Engineer: The target is dUTPase from Ligilactobacillus faecis: MDITKLAELARRDKTLPLLPLKDPLNEKKASLYAELELNLATFFRSPKEERLKRYCIVLKDFLAIANETKWLYLLLLDEQQIVQFSTKWQTRSLNVLYLILQQQVNKSYFERKSEPLVHAWHIFIKYGLVEAGFTPEQIEEKYYELYA

The starting minibinder, 93 residues long, is: GERYELEAYVFKKKNGFFILLEQIQRETSSIREAFELPRSILKSLGLENAEYYYFFDEDEDDDGKKYYAFELFVKDKNGNFIYFIFLEFYLKQ

In silico complex, binder last:
């Protein structure tokens, strides 16, 4: 899965944010984080037939933040990381998983730190590959359909 | 005099993934050397004439320390990324 290509496509996305911008110069990071949080909620609520599409929308929101912050290099995935993510991991309830994802995303924004965002990213990637059962090829193909 | 710390990460695309080939950490008193490092890295990889684009930014960490960041995206003839290079540098006290 070519994260740099996905991030390039995220830069080209012209979709208006879900929440209106009052001060575009000073709200861009807040808007990107809020977009990620809203679309995370939508993904976990989504019916099975929309889940892959909504998963890709969340991926795009992560990458939009990484593009803005210059943290993309921290979200790259190598083969060893994918193998480690595919190793069985003790899953929590969906309620706890959702709360952890939202907590980490919020922590990244308010503390201005990459580490919680990277943690949320890895959790979300692992969830998609292990729990939701998406392949990297399925994710990449759907993402290109949405954002190419 | 003033000292700059430089850190560079060189990733190569292999089998659909980016693999970290090299992590360079240096200290220099020359800001010019810091801004020339991206070109030097490309030259050492034989990519001096490759198609690429970059993004540059200046930001602050939590301690108020200013730093500079480069993201270089190197493409093959078909527009596929083959290398990604991240470089940051900042003034040491």
């Amino acid at each position: 899965m070519d994260i740099t290509k996905l991030a390039e496509l995220a830069r080209r996305d012209k979709t208006l944010p879900l929440l209106p911008l009052k001060d575009p110069l000073n709200e861009k990071k807040a808007s990107l984080y809020a977009e990620l949080e809203l679309n995370l909620a939508t993904f976990f609520r989504s019916p099975k037939e929309e889940r892959l599409k909504r998963y890709c929308i969340v991926l795009k929101d992560f990458l939009a933040i990484a593009n803005e912050t210059k943290w993309l290099y921290l979200l790259l995935l190598d083969e060893q990381q994918i193998v480690q993510f595919s190793t069985k991991w003790q899953t929590r309830s969906l309620n706890v998983l959702y709360l952890i994802l939202q907590q980490q995303v919020n922590k990244s924004y308010f503390e201005r730190k990459s580490e919680p965002l990277v943690h949320a990213w890895h959790i979300f990637i692992k969830y998609g590959l292990v729990e939701a059962g998406f392949t990297p090829e399925q994710i990449e193909e759907k993402y290109y359909e949405l954002y190419a | 005099g003033e000292r700059y710390e430089l850190e560079a990460y060189v990733f190569k695309k292999k089998n659909g993934f980016f693999i970290l080939l090299e992590q360079i950490q240096r200290e220099t008193s020359s800001i010019r050397e810091a801004f020339e490092l991206p070109r030097s890295i490309l030259k050492s990889l034989g990519l001096e004439n490759a198609e690429y684009y970059y993004f540059f930014d200046e930001d602050e960490d939590d301690d108020g320390k200013k730093y500079y960041a480069f993201e270089l995206f190197v493409k093959d003839k078909n527009g596929n990324f083959i290398y990604f290079i991240f470089l940051e540098f900042y003034l040491k006290q």

Where do they meet?

Analyst: The binder lays its strands across a largely helical site. Target L72, Y73 and L76 offer a hydrophobic patch beside T4, bordered by charged residues including D2, E8, R11, K70 and E79. Every structure and every gain, loss or tie here is a computational estimate, not a measurement.

Engineer: Call the best design so far the reference. Suppose K75E/F86I goes into the binder. What happens?

Analyst: Predicted binding weakens sharply. In the reference, binder K75 forms a salt bridge with target E8, and binder F86 rests on target Y73. The variant has no reliable pose. Like charges facing each other and a lost aromatic ring could both hurt, but this design cannot separate them.

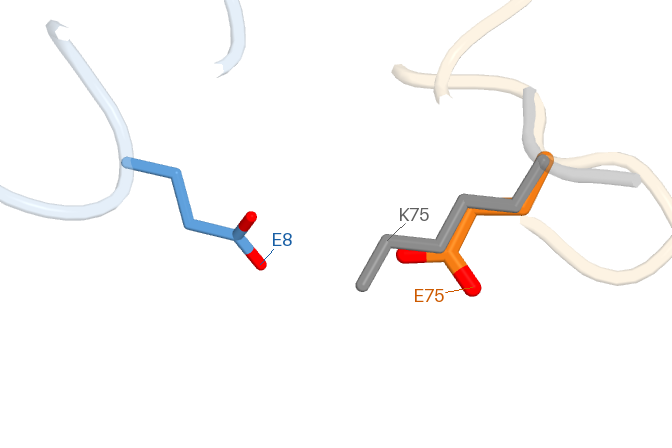
K75E near target E8, overlaid on the earlier pose, with the old side chain gray, the new one orange and target residues blue. Only one of the repeated predictions is pictured each time, with dashes for its possible hydrogen bonds; the text follows the consensus of the predictions, so the two can differ.

Engineer: What is the impact of F84L?

Analyst: Predicted binding decreases. Binder F84 lies against target T4, Y73 and L76, and with leucine the complex cannot be placed confidently. Leucine is still hydrophobic, so the patch probably needs the ring's broad, flat surface.

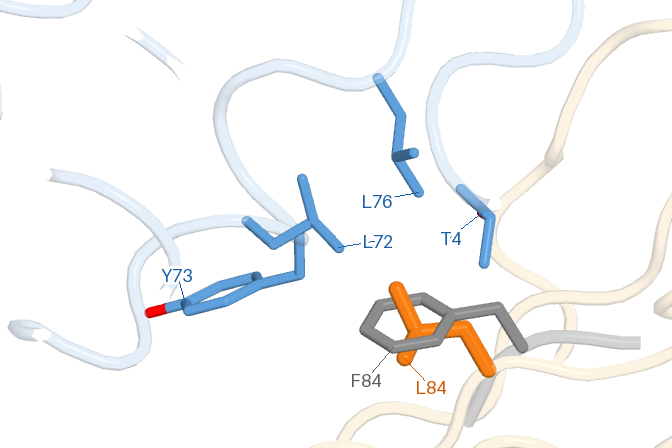
F84L with target T4, L72, Y73 and L76.

Engineer: Where does D57L stand against the reference?

Analyst: Far behind in the predictions. Binder D57, on the third strand, both touches target K70 and pairs with its charge. Leucine cannot form that salt bridge, which may be why no dependable pose emerges.

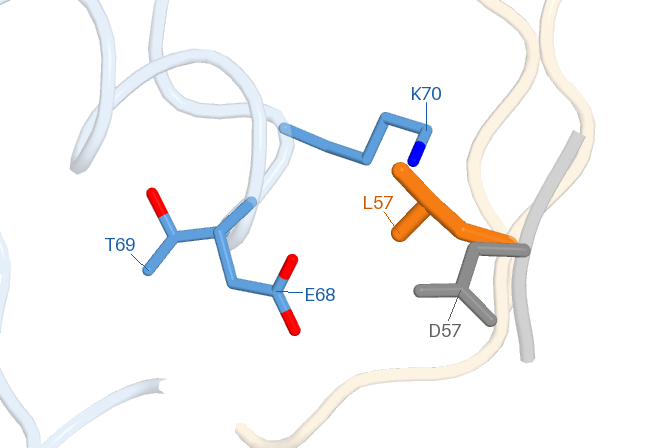
D57L overlaid on the earlier pose, with target E68, T69 and K70.

Engineer: Does F18W do anything to binding?

Analyst: Not really, it is predicted to be neutral. Binder F18, on the second strand, touches target T4, and tryptophan reaches target L76 as well. The larger ring fits without an evident benefit, so F18 stays.

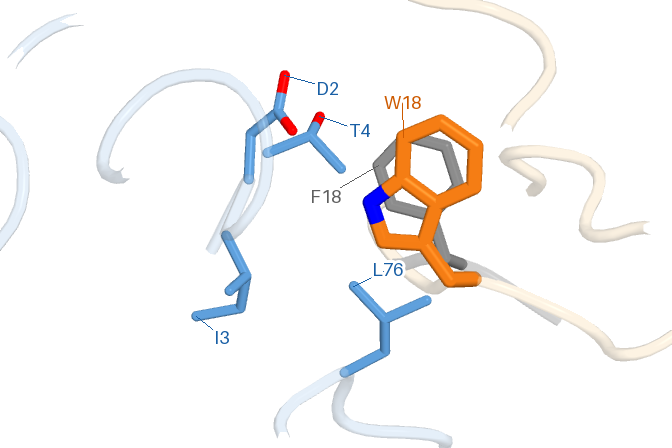
F18W with target D2, I3, T4 and L76.

Engineer: Could F86W boost binding?

Analyst: No, it likely reduces it. Binder F86 sits against target Y73, whereas the tryptophan design has an uncertain pose. Alongside the isoleucine design, this suggests that phenylalanine's shape suits the spot, though that earlier design carries a second mutation.

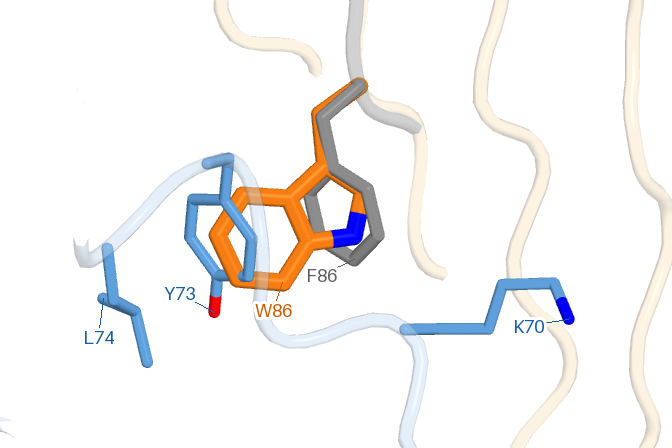
F86W overlaid on the earlier pose, with target K70, Y73 and L74.

Engineer: True or false: K13L makes this a weaker binder.

Analyst: False, predicted binding barely shifts. Binder K13 gives up its salt bridge with target D2, and leucine only grazes target D78. The binder moves, losing contacts such as its Y9 with target Y73, while its Y53 finds target T4 and its F55 finds target E8 and L72. These changes may offset each other. The reference is still the starting design.

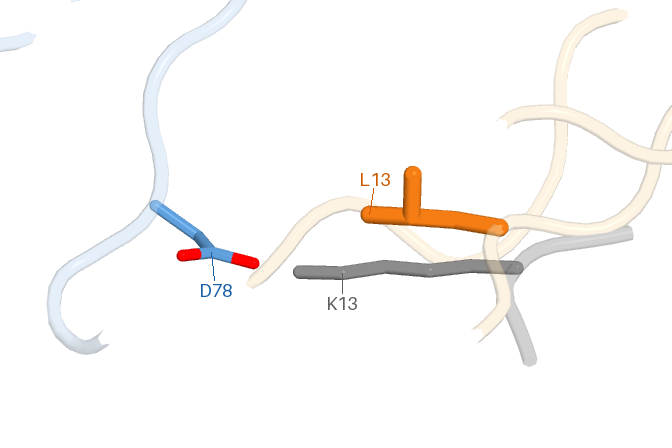
K13L near target D78, with the old binder overlaid on the new pose.

Engineer: Suppose we introduce F17Y. What then?

Analyst: Binding likely improves. Binder F17, on the second strand, contacts target D78, E79 and I82. Tyrosine keeps those and adds target M1 and L77, so a ring with a polar tip seems compatible with this partly acidic surface. F17Y enters the reference.

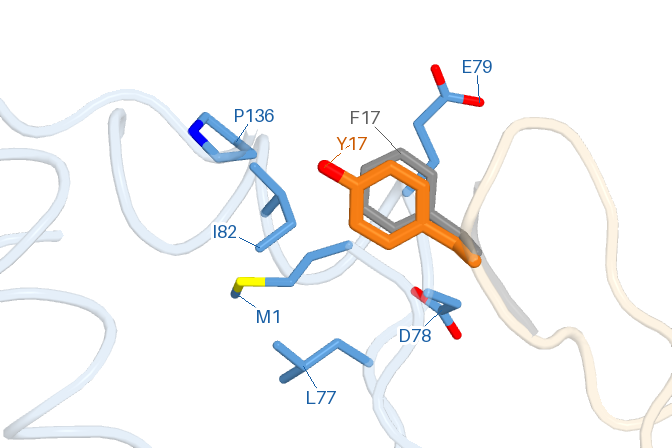
F17Y with target M1, L77, D78, E79, I82 and P136.

Engineer: What effect does D59L have?

Analyst: Predicted binding increases greatly. Binder D59 trades a salt bridge with target K29 for leucine packing against target K70, and binder N15 gains a hydrogen bond to target E79. Lysine has a long hydrocarbon stem, which leucine plausibly covers while binder D57 pairs with the charged tip. D59L is carried forward.

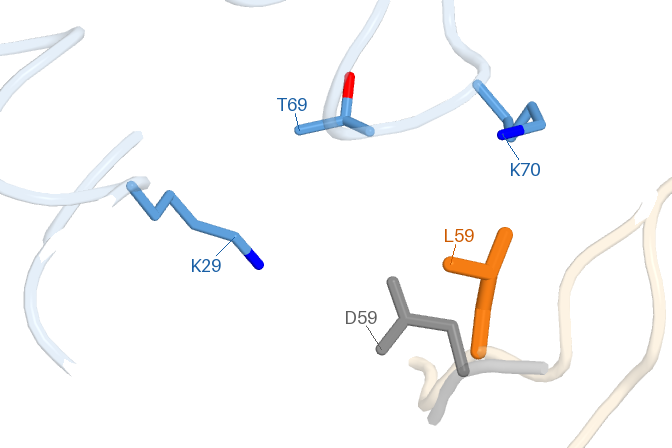
D59L with target K29, T69 and K70.

Engineer: How does K13M compare with that reference?

Analyst: It is predicted to fall far behind. The salt bridge from binder K13 to target D2 goes, and methionine finds no lasting partner. The pose shifts: binder F18 and F55 gain contacts, but binder Y9 leaves target Y73, binder F11 leaves target L76, and the new hydrogen bond to target E79 disappears. Leucine also removes the charge yet ties with an earlier reference, so the lost bridge alone cannot explain this drop.

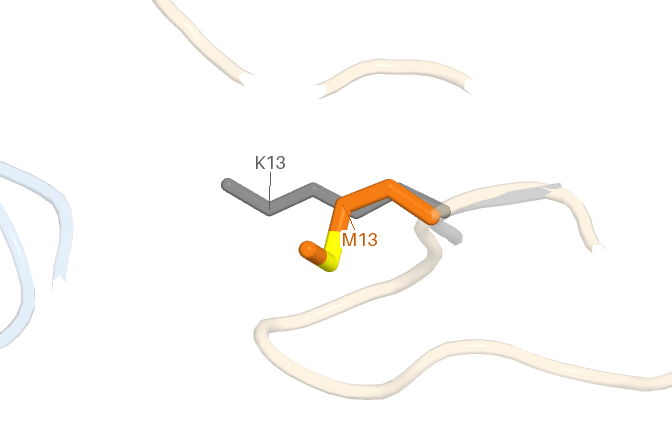
K13M, with the old binder overlaid on the new pose.

Engineer: Does F81Q change anything?

Analyst: Hardly, in the predictions. Binder F81 reaches from a loop to target T4, K5 and E8, while glutamine just brushes target T4. That packing appears dispensable, but with no gain the reference keeps F81.

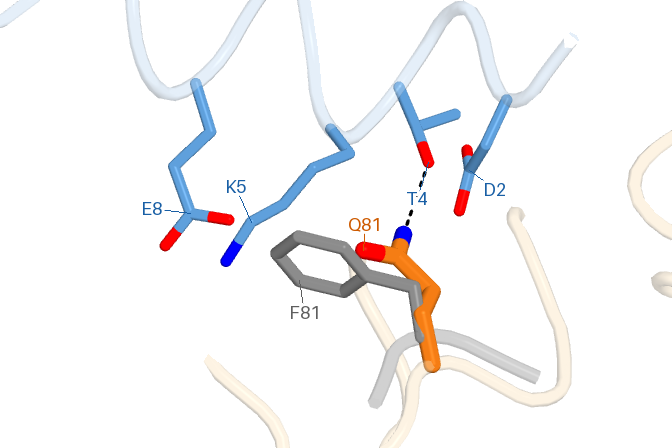
F81Q with target D2, T4, K5 and E8.

Engineer: Could F18H strengthen binding?

Analyst: Yes, it likely does. In the current reference, binder F18 contacts target D2, T4 and L76, and its backbone hydrogen-bonds to that of target L77. Histidine preserves all this and adds a hydrogen bond to target T4, although binder K13 stops packing against target D2. Since tryptophan's bulk brings no gain, a well-placed polar atom seems more useful than size. F18H joins the reference.

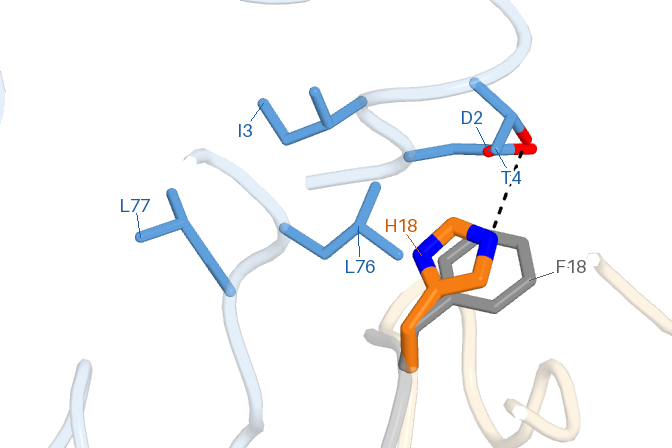
F18H with target D2, I3, T4, L76 and L77.

Engineer: True or false: Y17D weakens binding.

Analyst: True, and the predicted loss is large. Binder Y17 hydrogen-bonds to the backbone of target M1 and nestles against that residue and target L77, D78, E79 and I82. Aspartate holds no stable contact, and the binder docks differently. Losing the ring and bringing a negative charge toward two acidic residues may both contribute.

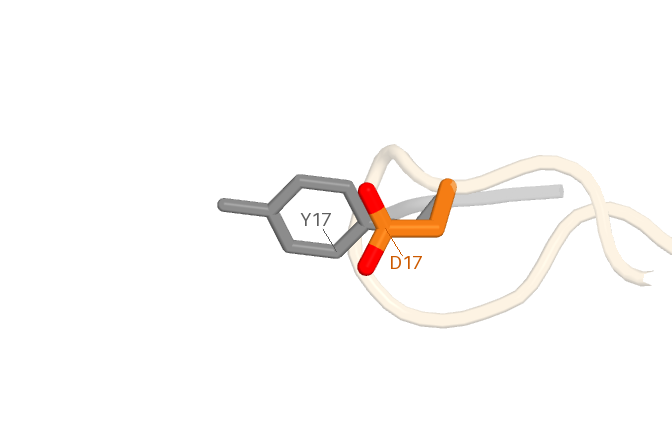
Y17D, with the old binder overlaid on the new pose.

Engineer: Suppose the mutation is Y17A. What happens then?

Analyst: Binding probably weakens, though less drastically. Of the tyrosine's partners, alanine retains only target D78, while binder K13 packs against target D2 again. With no charge introduced, this points to the value of the ring's surface itself.

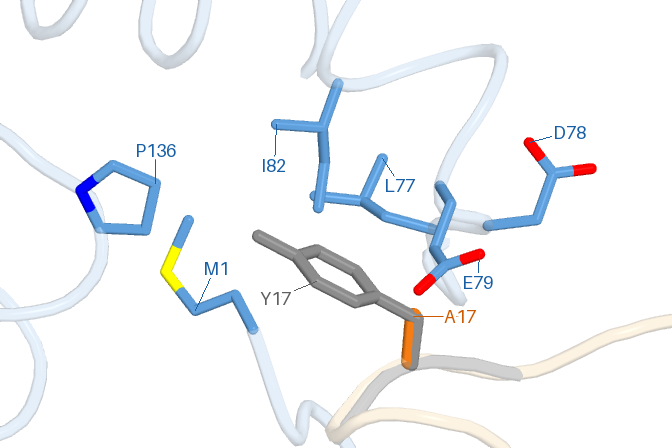
Y17A with target M1, L77, D78, E79, I82 and P136.

Engineer: What is the impact of A69T/E71K?

Analyst: Predicted binding decreases steeply. Both binder positions lie on the fourth strand and contact target K70, which the threonine only skims. Binder E71 also forms a salt bridge with target R11, whereas lysine hydrogen-bonds to the backbone of target N67 and T69. Binder D62 switches its salt bridge from target K113 to R112. Reversing a charge between two basic residues is a plausible cause, but neither mutation is isolated.

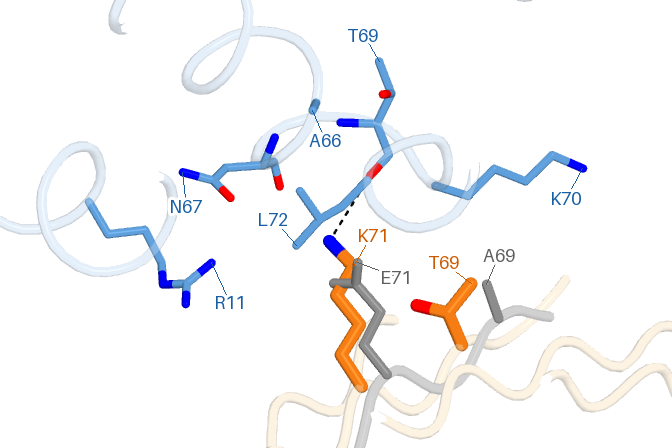
A69T/E71K with target R11, A66, N67, T69, K70 and L72.

Engineer: Where does Y17F stand?

Analyst: Level with the reference, as modelled. Phenylalanine loses the hydrogen bond to target M1 but packs against the same residues, and binder K13 regains its packing on target D2. So the ring appears to matter more than the hydroxyl, and tyrosine's earlier advantage may depend on the surrounding sequence. Y17 stays.

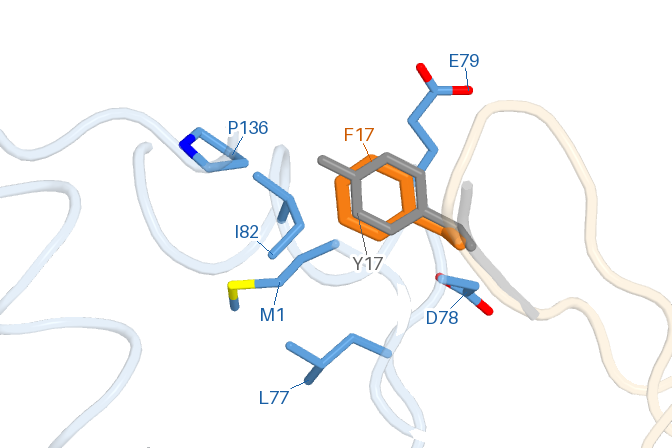
Y17F with target M1, L77, D78, E79, I82 and P136.

Engineer: Does Y53R/L87H do anything to binding?

Analyst: Yes, it is predicted to strengthen it. Binder position 53, on the third strand, only grazes target E8 with either side chain, and position 87, on the fifth, has no persistent target contact before or after. The contacts do not explain the gain, and neither mutation can take the credit alone. Both enter the reference.

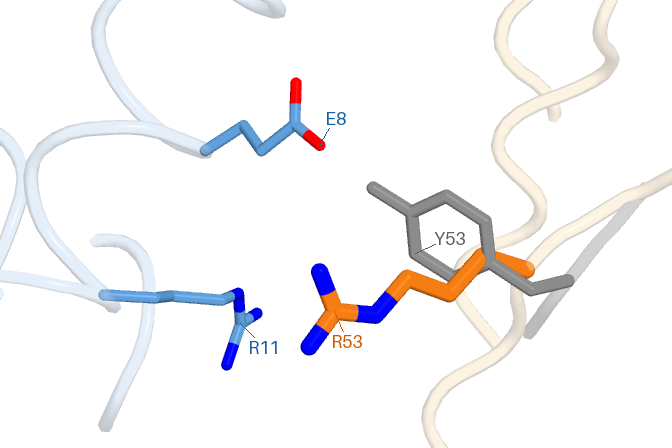
Y53R with target E8 and R11.

Engineer: Could Y17Q boost binding?

Analyst: No, it likely reduces it severely. Glutamine keeps neither the tyrosine's hydrogen bond to target M1 nor its packing, and the binder adopts another pose. Glutamine is uncharged, so repulsion is not needed for a large loss here. A flexible polar side chain seems a poor substitute for a ring.

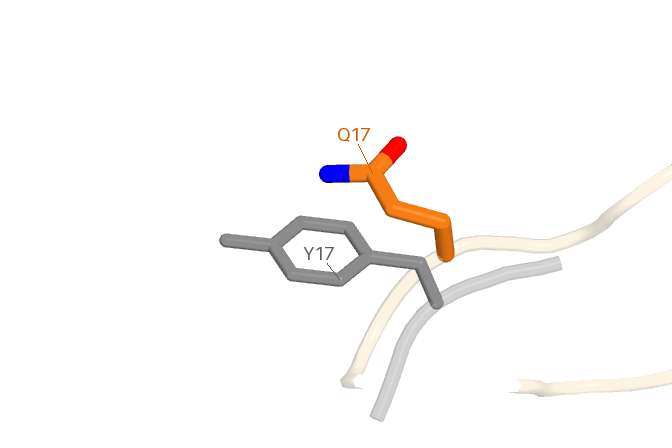
Y17Q, with the old binder overlaid on the new pose.

Engineer: True or false: Y17E/E60D makes the binder weaker.

Analyst: True, much weaker by prediction. Glutamate at binder position 17 keeps none of the tyrosine's contacts, and the shorter D60 loses the salt bridge that binder E60 makes with target R112. The pose slides, creating some new contacts but pulling binder Y9 and F11 off the hydrophobic patch. This fits the other losses at position 17, though E60D may contribute too.

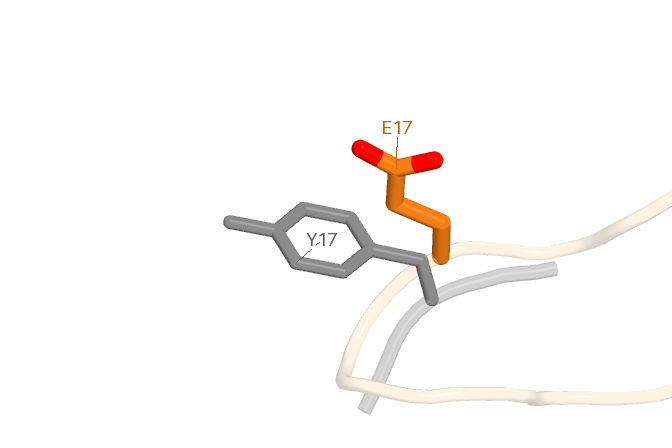
Y17E, with the old binder overlaid on the new pose.

Engineer: Which design comes out best overall?

Analyst: The one carrying F17Y/F18H/Y53R/D59L/L87H, which has a confidently modelled interface and is predicted to bind far better than the start: GERYELEAYVFKKKNGYHILLEQIQRETSSIREAFELPRSILKSLGLENAEYRYFFDELEDDDGKKYYAFELFVKDKNGNFIYFIFHEFYLKQ

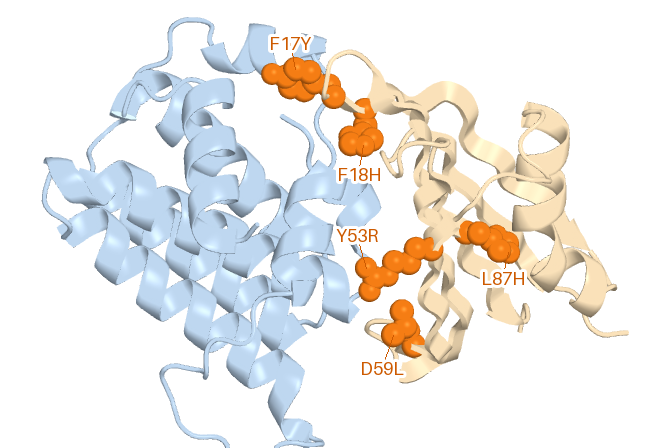
The final complex, with the target pale blue, the binder pale orange and side chains that differ from the start as orange spheres.

Engineer: So what does this target want from a binder?

Analyst: The predictions favor aromatic cover over target L72, Y73 and L76, supplied by binder Y9, F11, F73, F84 and F86, with phenylalanine preferred among the residues tried at 84 and 86. Binder position 17 wants tyrosine or phenylalanine against target M1, L77, D78, E79 and I82, and position 18 does best with histidine hydrogen-bonding to target T4.

Around target K70, they favor aspartate at binder 57 for the charge and leucine at 59 for packing. Binder E71, E60 and D62 complement target R11, R112 and K113, although their separate contributions are untested. Binder position 81 tolerates glutamine, and R53/H87 helps as a pair for unclear reasons.

They disfavor small or flexible polar residues at binder position 17 and leucine at 57. Replacing binder K13 with a hydrophobic residue shifts the pose without a gain, and reversing the charge of binder E71 or K75 looks risky, though both reversals come with a second mutation.